The target is a lipocalin family protein from Bacteroidales.

Target sequence: MKKRNYLIGFILVLLVSCICKEPTEPVVVEDDQIVGTWYIHDYTISNVSVFAIQQCDVGSWIELKADNTMQALIKCNTPPESEGTWSREGDVINIDADKLFNVNKALLSRIDNQGTVLLLTDEELQFEFAAYTTLNIKLMVKVFLSRTPLETVE

Starting minibinder sequence: DHEQELAIIAVKLLRTMNKAGMSFDASDDAMKKVVKEMTKAVKLVSDDSLSDDEKKEHIAEYAKTSKKIVKKAIKEYKEAKAAQ

A model of the two together, with the target as the first chain:
Amino acid sequence: MKKRNYLIGFILVLLVSCICKEPTEPVVVEDDQIVGTWYIHDYTISNVSVFAIQQCDVGSWIELKADNTMQALIKCNTPPESEGTWSREGDVINIDADKLFNVNKALLSRIDNQGTVLLLTDEELQFEFAAYTTLNIKLMVKVFLSRTPLETVE
Amino acid sequence: DHEQELAIIAVKLLRTMNKAGMSFDASDDAMKKVVKEMTKAVKLVSDDSLSDDEKKEHIAEYAKTSKKIVKKAIKEYKEAKAAQ
């Protein structure tokens, strides 16, 4: 087990306080790569795409804020605005927002608030959440997002 | 798994309505009817007294009936949109 590292390590932290020793941070972490605005490019249910390019969700977005609040504009929803909260620990993400993924409510009775980050780069983000039919049959919902909005093809 | 297959058929039918331009809200009534058919089919494919061939027949009937529901919904949607 660690010896009395607290005494020696505490002194060293004070001497090199510029090193990010997580003393106790009550502040929001602002440099999480996931923070910011993400535009929806597709979403699938059991790998079946249900987002038609050039449909009402072109230009829809979510914004994950550093203070763990979030906003979304999901253009196919009525109303299109949504607000909520999010948190992440590693690949596990929690999103608590009404109507964030307006999947068909006749088919899906609920979507879990906790999901998985499948991909996170500077440009791309993919989430996966379990969803359940009204008969409690599990389906997986994936959302494909990018920093760059979809362009209308004309 | 037969239940999963039934649910995936419903998802594919939702995609068909989406590709025709129907939002999830616009497809809601048709999907309620598809889910009613799915509910009947789930009970049949969950009946262990039925053979696999009998269960496959029920899946096919569910798919056929649900495709008709969706085709009608798409037709009505396009007619309503054209009248606007």

Every structure and binding outcome here is a prediction from modeling the interface, with nothing measured.

## Mutant 1: Ser27Lys

Ser27, in the binder's second helix, only grazes target Asn104. Replacing it with lysine is predicted to improve binding, and this mutant becomes the baseline. Lys27 hydrogen-bonds to target Gln54, probably thanks to its longer reach. Other contacts shift too: binder Ile8 meets target Ser46, while binder Phe24 loses its backbone hydrogen bond to Asn104.

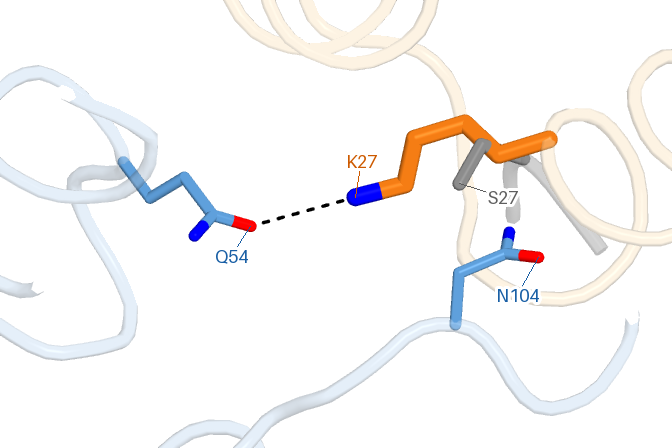
Ser27Lys is shown with the old side chain gray, the new one orange, and target Gln54 and Asn104 blue. Only one of the repeated predictions is pictured each time, with dashes for its possible hydrogen bonds; a bond that most other predictions lack is treated as absent in the text.

## Mutant 2: Met31Glu

Glutamate replaces Met31, a second-helix residue lying against target Asn104, Ala106 and Leu107. Computed binding goes down, so methionine stays. Glu31 retains Ala106 and Leu107, but both it and binder Leu14 lose Asn104. A charge probably suits this partly nonpolar loop less well than methionine does.

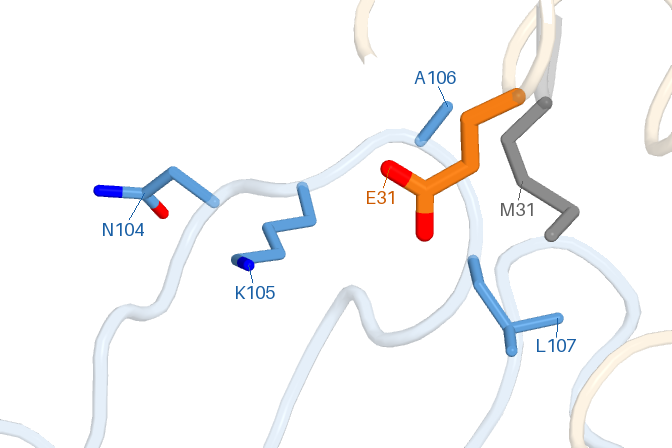
Met31Glu is shown beside target Asn104, Lys105, Ala106 and Leu107.

## Mutant 3: Ala7His and Met38Arg

Binder Ala7, in the first helix, rests on target strand residues Ile137 and Leu139, while binder Met38, in the second, touches target Leu135. Together, the replacements are predicted to impair binding greatly, and neither is kept. The mutant cannot be placed reliably on the target. Bulky polar groups may disrupt these hydrophobic contacts, though their separate effects are unknown.

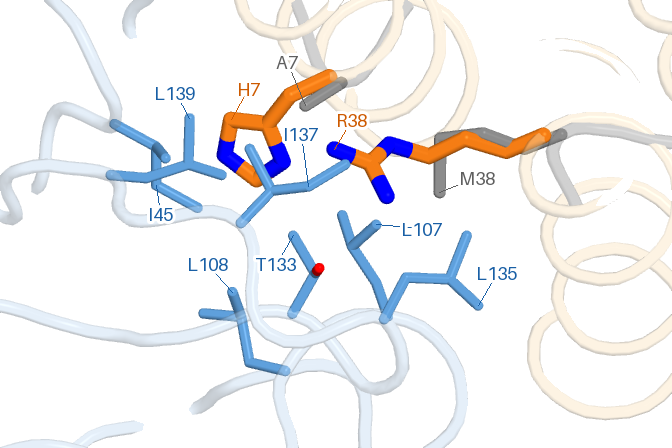
Ala7His and Met38Arg are overlaid on the baseline pose near target Leu135, Ile137 and Leu139.

## Mutant 4: Asp28Glu

Asp28, in the second helix, brushes target Asn104, Lys105 and Ala106. With glutamate there, computed binding goes up, and the replacement joins the baseline. Glu28 lies against Asn104 and Lys105 and hydrogen-bonds to the backbone of Lys105 and Ala106. The extra methylene likely brings the same charge within reach of the loop.

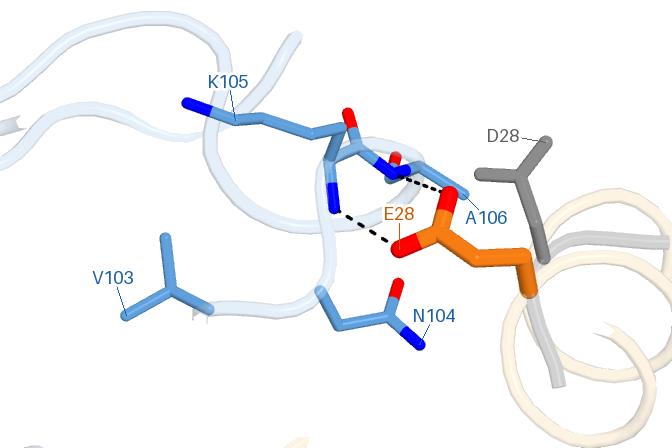
Asp28Glu is shown along the target loop from Val103 to Ala106.

## Mutant 5: Phe24Asn and Lys32Ala

Both second-helix residues make only faint contact, Phe24 with target Asn102 and Val103, and Lys32 with target Ala106. The pair of replacements is predicted to improve binding and is carried forward. Asn24 hydrogen-bonds to the backbone of target Cys76, Ala32 remains marginal, and binder Glu28 loses its packing against target Lys105. The new bond is a plausible cause, but neither replacement is tested alone.

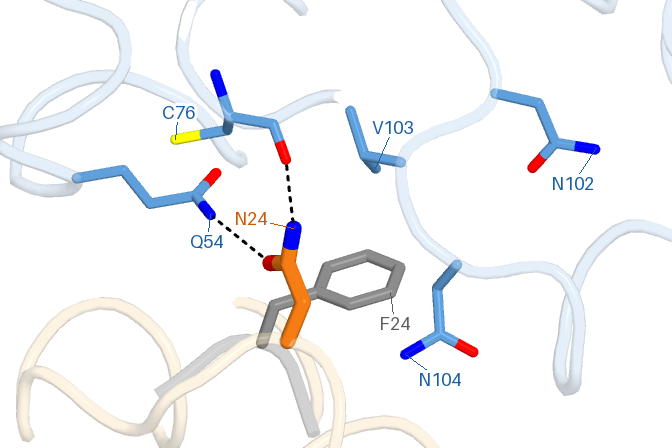
Phe24Asn is shown with target Cys76, Asn102 and Val103.

## Mutant 6: Asn18Gln

Asn18, in the first helix, hydrogen-bonds to the backbone of target Val50. Lengthening it to glutamine sends computed binding down, and the baseline stands. Gln18 keeps that bond, adds another to the backbone of target Ala52 and touches target Gln54, but binder Asn24 loses its bond to target Cys76. Accommodating the longer side chain may cost more than its new contacts return.

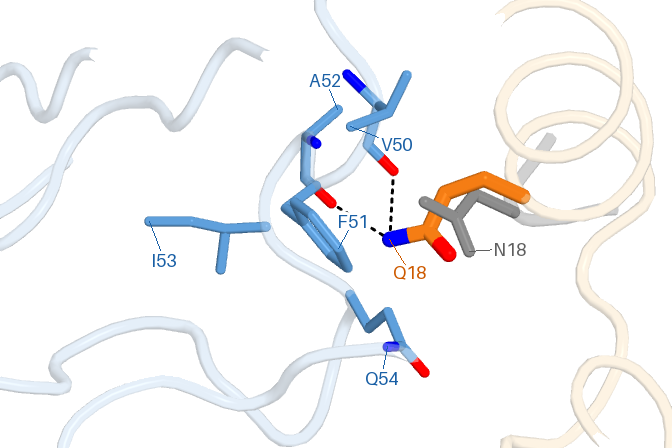
Asn18Gln is shown along target residues Val50 to Gln54.

## Mutant 7: Leu14Tyr and Asn18Gln

In the first helix, Leu14 sits against target Val50 and Asn104, a turn from Asn18 and its bond to Val50. Replacing both is predicted to impair binding, so neither change is adopted. Tyr14 keeps the same partners, while Gln18 holds the Val50 bond and touches target Ala52. Glutamine alone is already unfavorable, leaving tyrosine's contribution unclear.

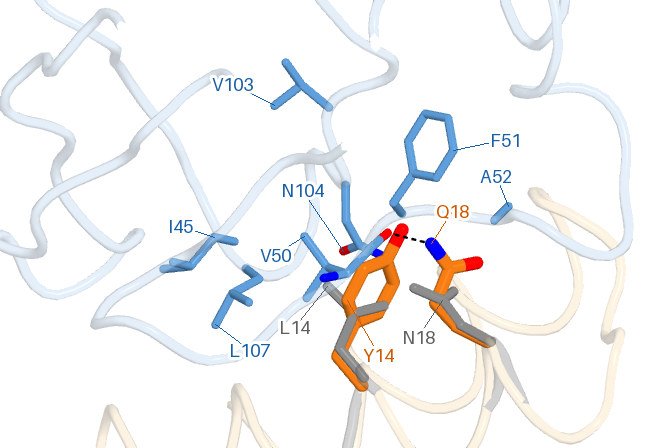
Leu14Tyr and Asn18Gln are shown near target Val50, Ala52 and Asn104.

## Mutant 8: Lys19Leu and Ala20Pro

Neither Lys19 nor Ala20, late in the first helix, has a consistent target partner. Computed binding goes down sharply with these replacements, and both are dropped. Leu19 stays unengaged and Pro20 skims target Gln55. Binder Leu14 and Asn18 lose target Val50, and binder Asn24 loses target Cys76, despite gains elsewhere. Proline may distort the helix, although its effect is not isolated.

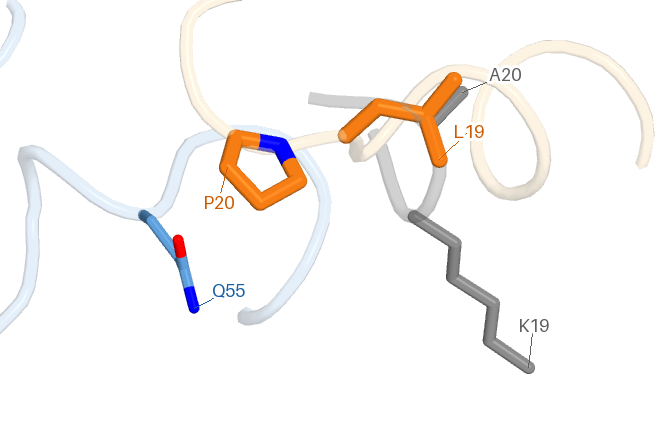
Lys19Leu and Ala20Pro are shown near target Gln55, with the old binder overlaid on the new pose.

## Mutant 9: Ala7Asn

Asparagine replaces binder Ala7, which nestles against target Ile137 and Leu139. This is predicted to impair binding severely, and alanine remains. Asn7 keeps only Leu139, while binder Lys12 and Arg15 lose target Val48. This hydrophobic spot appears to need a small, nonpolar residue, consistent with the earlier mutant containing histidine.

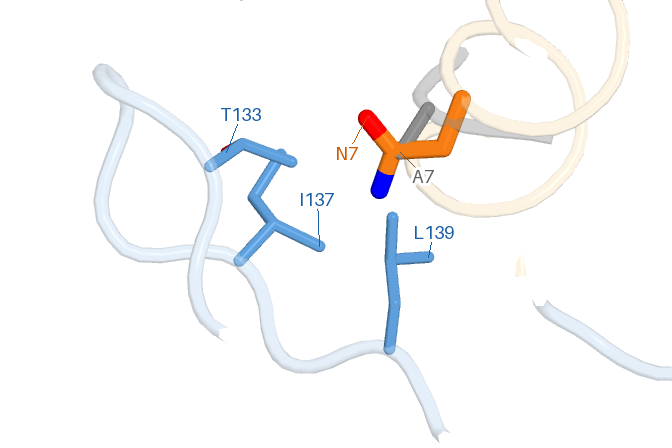
Ala7Asn is shown with target Thr133, Ile137 and Leu139.

## Mutant 10: Asn18Phe

An aromatic ring replaces the amide of binder Asn18, which bonds to the backbone of target Val50. Computed binding falls steeply, leaving the baseline in place. Phe18 leans on target Ile53 and Gln54, but its ring cannot supply the hydrogen bond. The new packing apparently does not compensate.

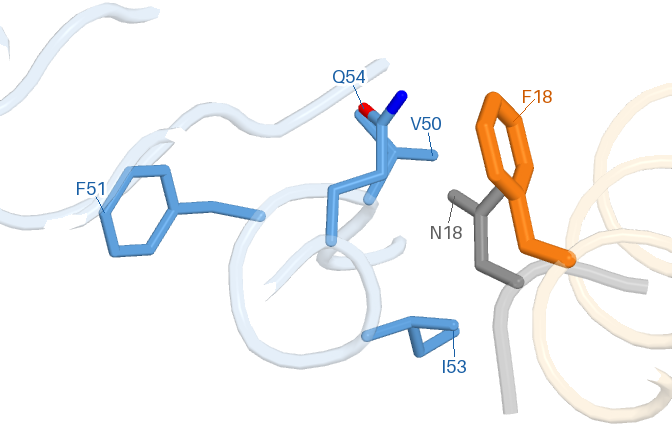
Asn18Phe is shown beside target Val50, Phe51, Ile53 and Gln54.

## Mutant 11: Glu3Phe and Val11Ala

In the first helix, Glu3 touches target Ile137, and Val11 meets target Ile45 and Val48. With both replaced, computed binding is essentially unchanged, and the pair is not retained. Phe3 and Ala11 keep the same partners. Both replacements seem tolerated, though opposing effects could cancel.

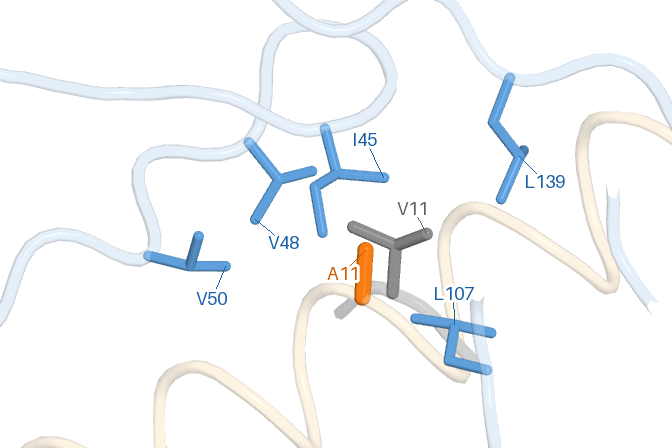
Val11Ala is shown among target Ile45, Val48, Val50, Leu107 and Leu139.

## Mutant 12: Lys19Arg

Arginine replaces binder Lys19, which has no lasting contact with the target. Predicted binding holds level, so lysine stays. Arg19 only just reaches target Gln54, and exchanging positive side chains at the rim probably matters little.

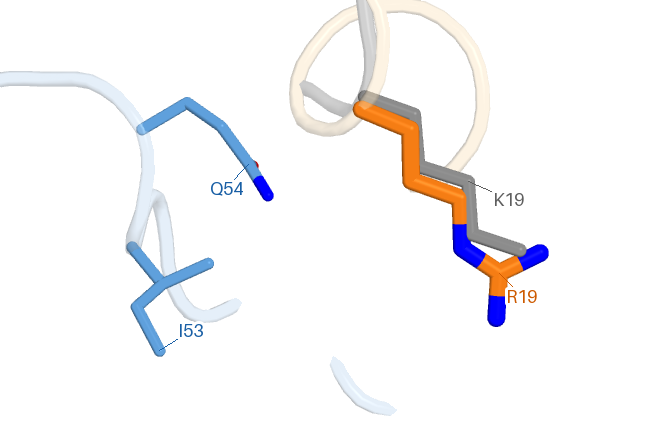
Lys19Arg is shown near target Ile53 and Gln54.

## Mutant 13: Val35Thr

Val35, in the second helix, lightly touches target Ala106, Leu107, Thr134 and Leu135. Threonine makes no appreciable difference to computed binding and is not adopted. Thr35 hydrogen-bonds to the backbone of Ala106, a gain that may merely repay the cost of removing water from its hydroxyl.

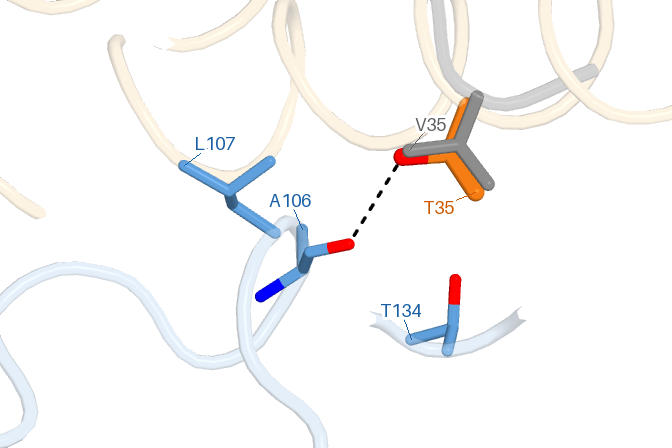
Val35Thr is shown with target Ala106, Leu107 and Thr134.

## Mutant 14: Lys12Glu

This replacement reverses the charge of Lys12, a first-helix residue resting on target Val48. Computed binding stays about the same, and the baseline is unchanged. Glu12 also rests on Val48, suggesting that the contact depends on the side chain's carbons more than its charge.

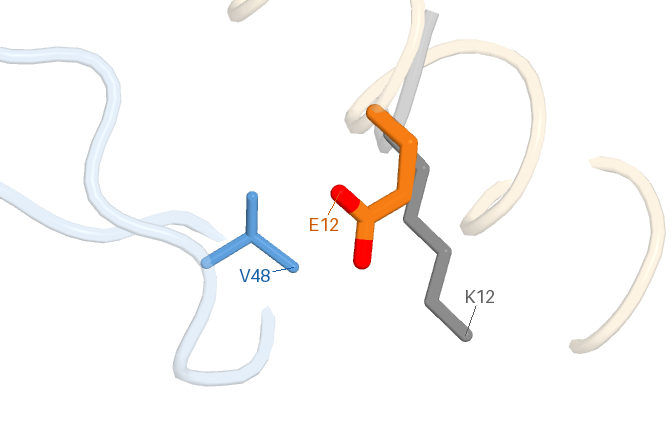
Lys12Glu is shown beside target Val48.

## Mutant 15: Asn18Ser

Serine shortens binder Asn18, the partner of the target's Val50 backbone. The replacement is predicted to impair binding and is set aside. Ser18 merely grazes target Ile53, although binder Asn24 gains a hydrogen bond to target Asn102. Serine is probably too short to reach Val50, so asparagine seems the best match in length and polarity among those tried.

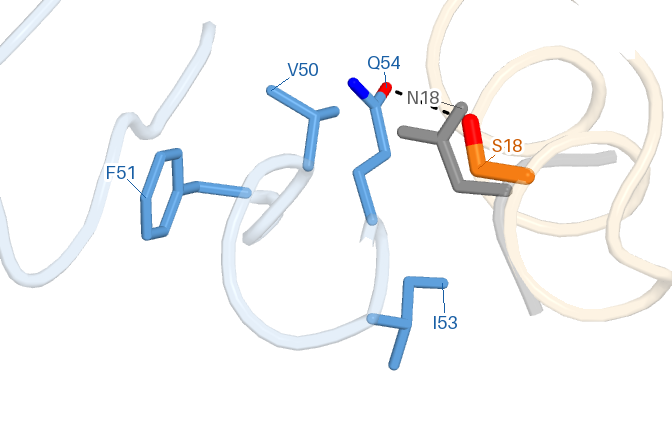
Asn18Ser is shown with target Val50, Phe51, Ile53 and Gln54.

## Mutant 16: Lys27Tyr

In the current baseline, binder Lys27 only brushes target Asn104 and no longer shows its bond to target Gln54. Tyrosine takes computed binding far down, so lysine is kept. Tyr27 makes the same faint contact, but binder Asn24 and Met31 lose target Cys76 and Ala106, respectively, while binder Val35 and Val42 gain packing. The ring may shift the helix, as its own contacts do not explain the drop.

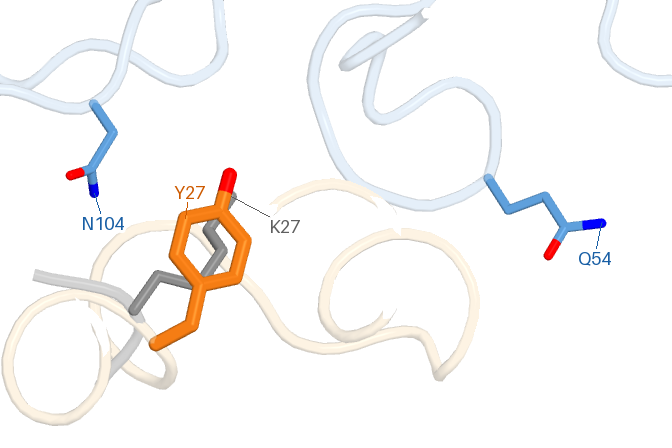
Lys27Tyr is shown near target Gln54 and Asn104.

## Mutant 17: Val11His

Histidine takes the place of binder Val11 against target Ile45 and Val48. A large loss of binding is predicted, and valine stays. His11 additionally reaches target Val50 and Leu107, and other binder residues gain contacts, but binder Thr39 loses target Leu135. A bulky polar ring likely fits this hydrophobic patch poorly.

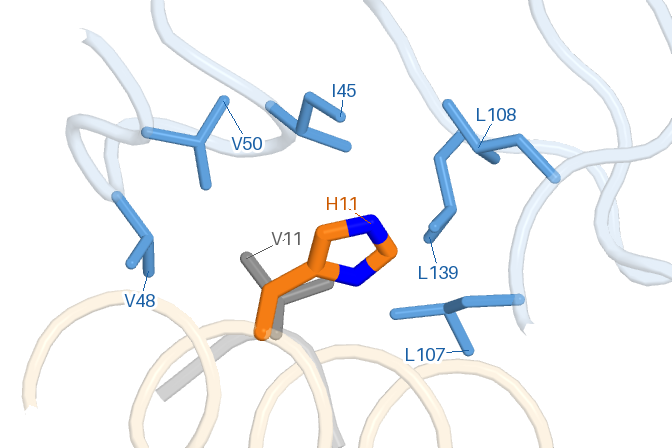
Val11His is shown among target Ile45, Val48, Val50 and Leu107.

## Mutant 18: Val11Leu

Leucine, larger but still nonpolar, replaces binder Val11 at target Ile45 and Val48. Computed binding goes down heavily, and the replacement is discarded. Leu11 keeps Ile45 but trades Val48 for target Leu107 and Leu139, and binder Asn24 loses its bond to target Cys76. Alongside histidine and alanine, this points to limited room at position 11.

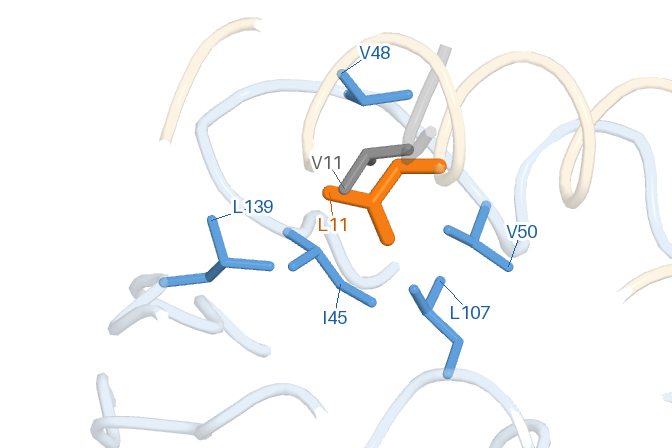
Val11Leu is shown among target Ile45, Val48, Leu107 and Leu139.

## The best design and what the target favors

The best design is mutant 5, carrying Phe24Asn, Ser27Lys, Asp28Glu and Lys32Ala. It is predicted to bind far better than the starting design, with a confidently modeled interface.

Final sequence: DHEQELAIIAVKLLRTMNKAGMSNDAKEDAMAKVVKEMTKAVKLVSDDSLSDDEKKEHIAEYAKTSKKIVKKAIKEYKEAKAAQ

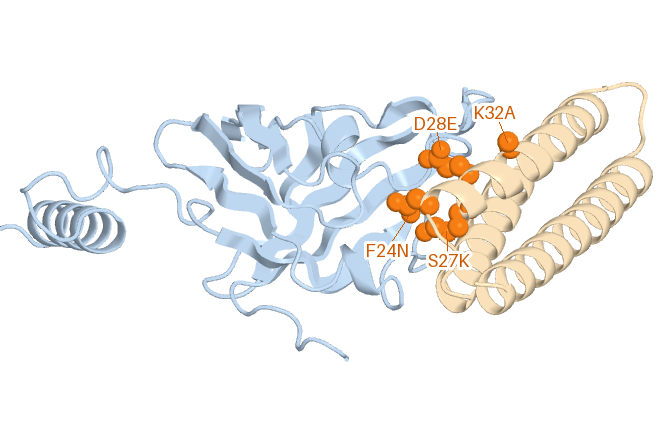
The final complex is shown with the target pale blue, the binder pale orange, and side chains that differ from the start as orange spheres.

The predictions favor a closely fitted nonpolar core. On the binder's first helix, that means alanine at 7 against target Ile137 and Leu139, valine or possibly alanine at 11 against target Ile45 and Val48, and leucine at 14 beside target Val50. On the second, Met31 covers target Asn104, Ala106 and Leu107, while Met38 and Thr39 meet target Leu135.

Around this core, they favor polar binder side chains sized to reach the target's backbone: Asn18 to Val50, Glu28 to Lys105, and Asn24, introduced only together with Ala32, to Cys76. Lysine is preferred at binder position 27, while positions 3, 12, 19 and 35 appear more permissive.

The predictions argue against added bulk at binder positions 7 or 11, glutamate at 31, aromatic rings at 18 or 27, lengthening or shortening Asn18, and probably proline at 20.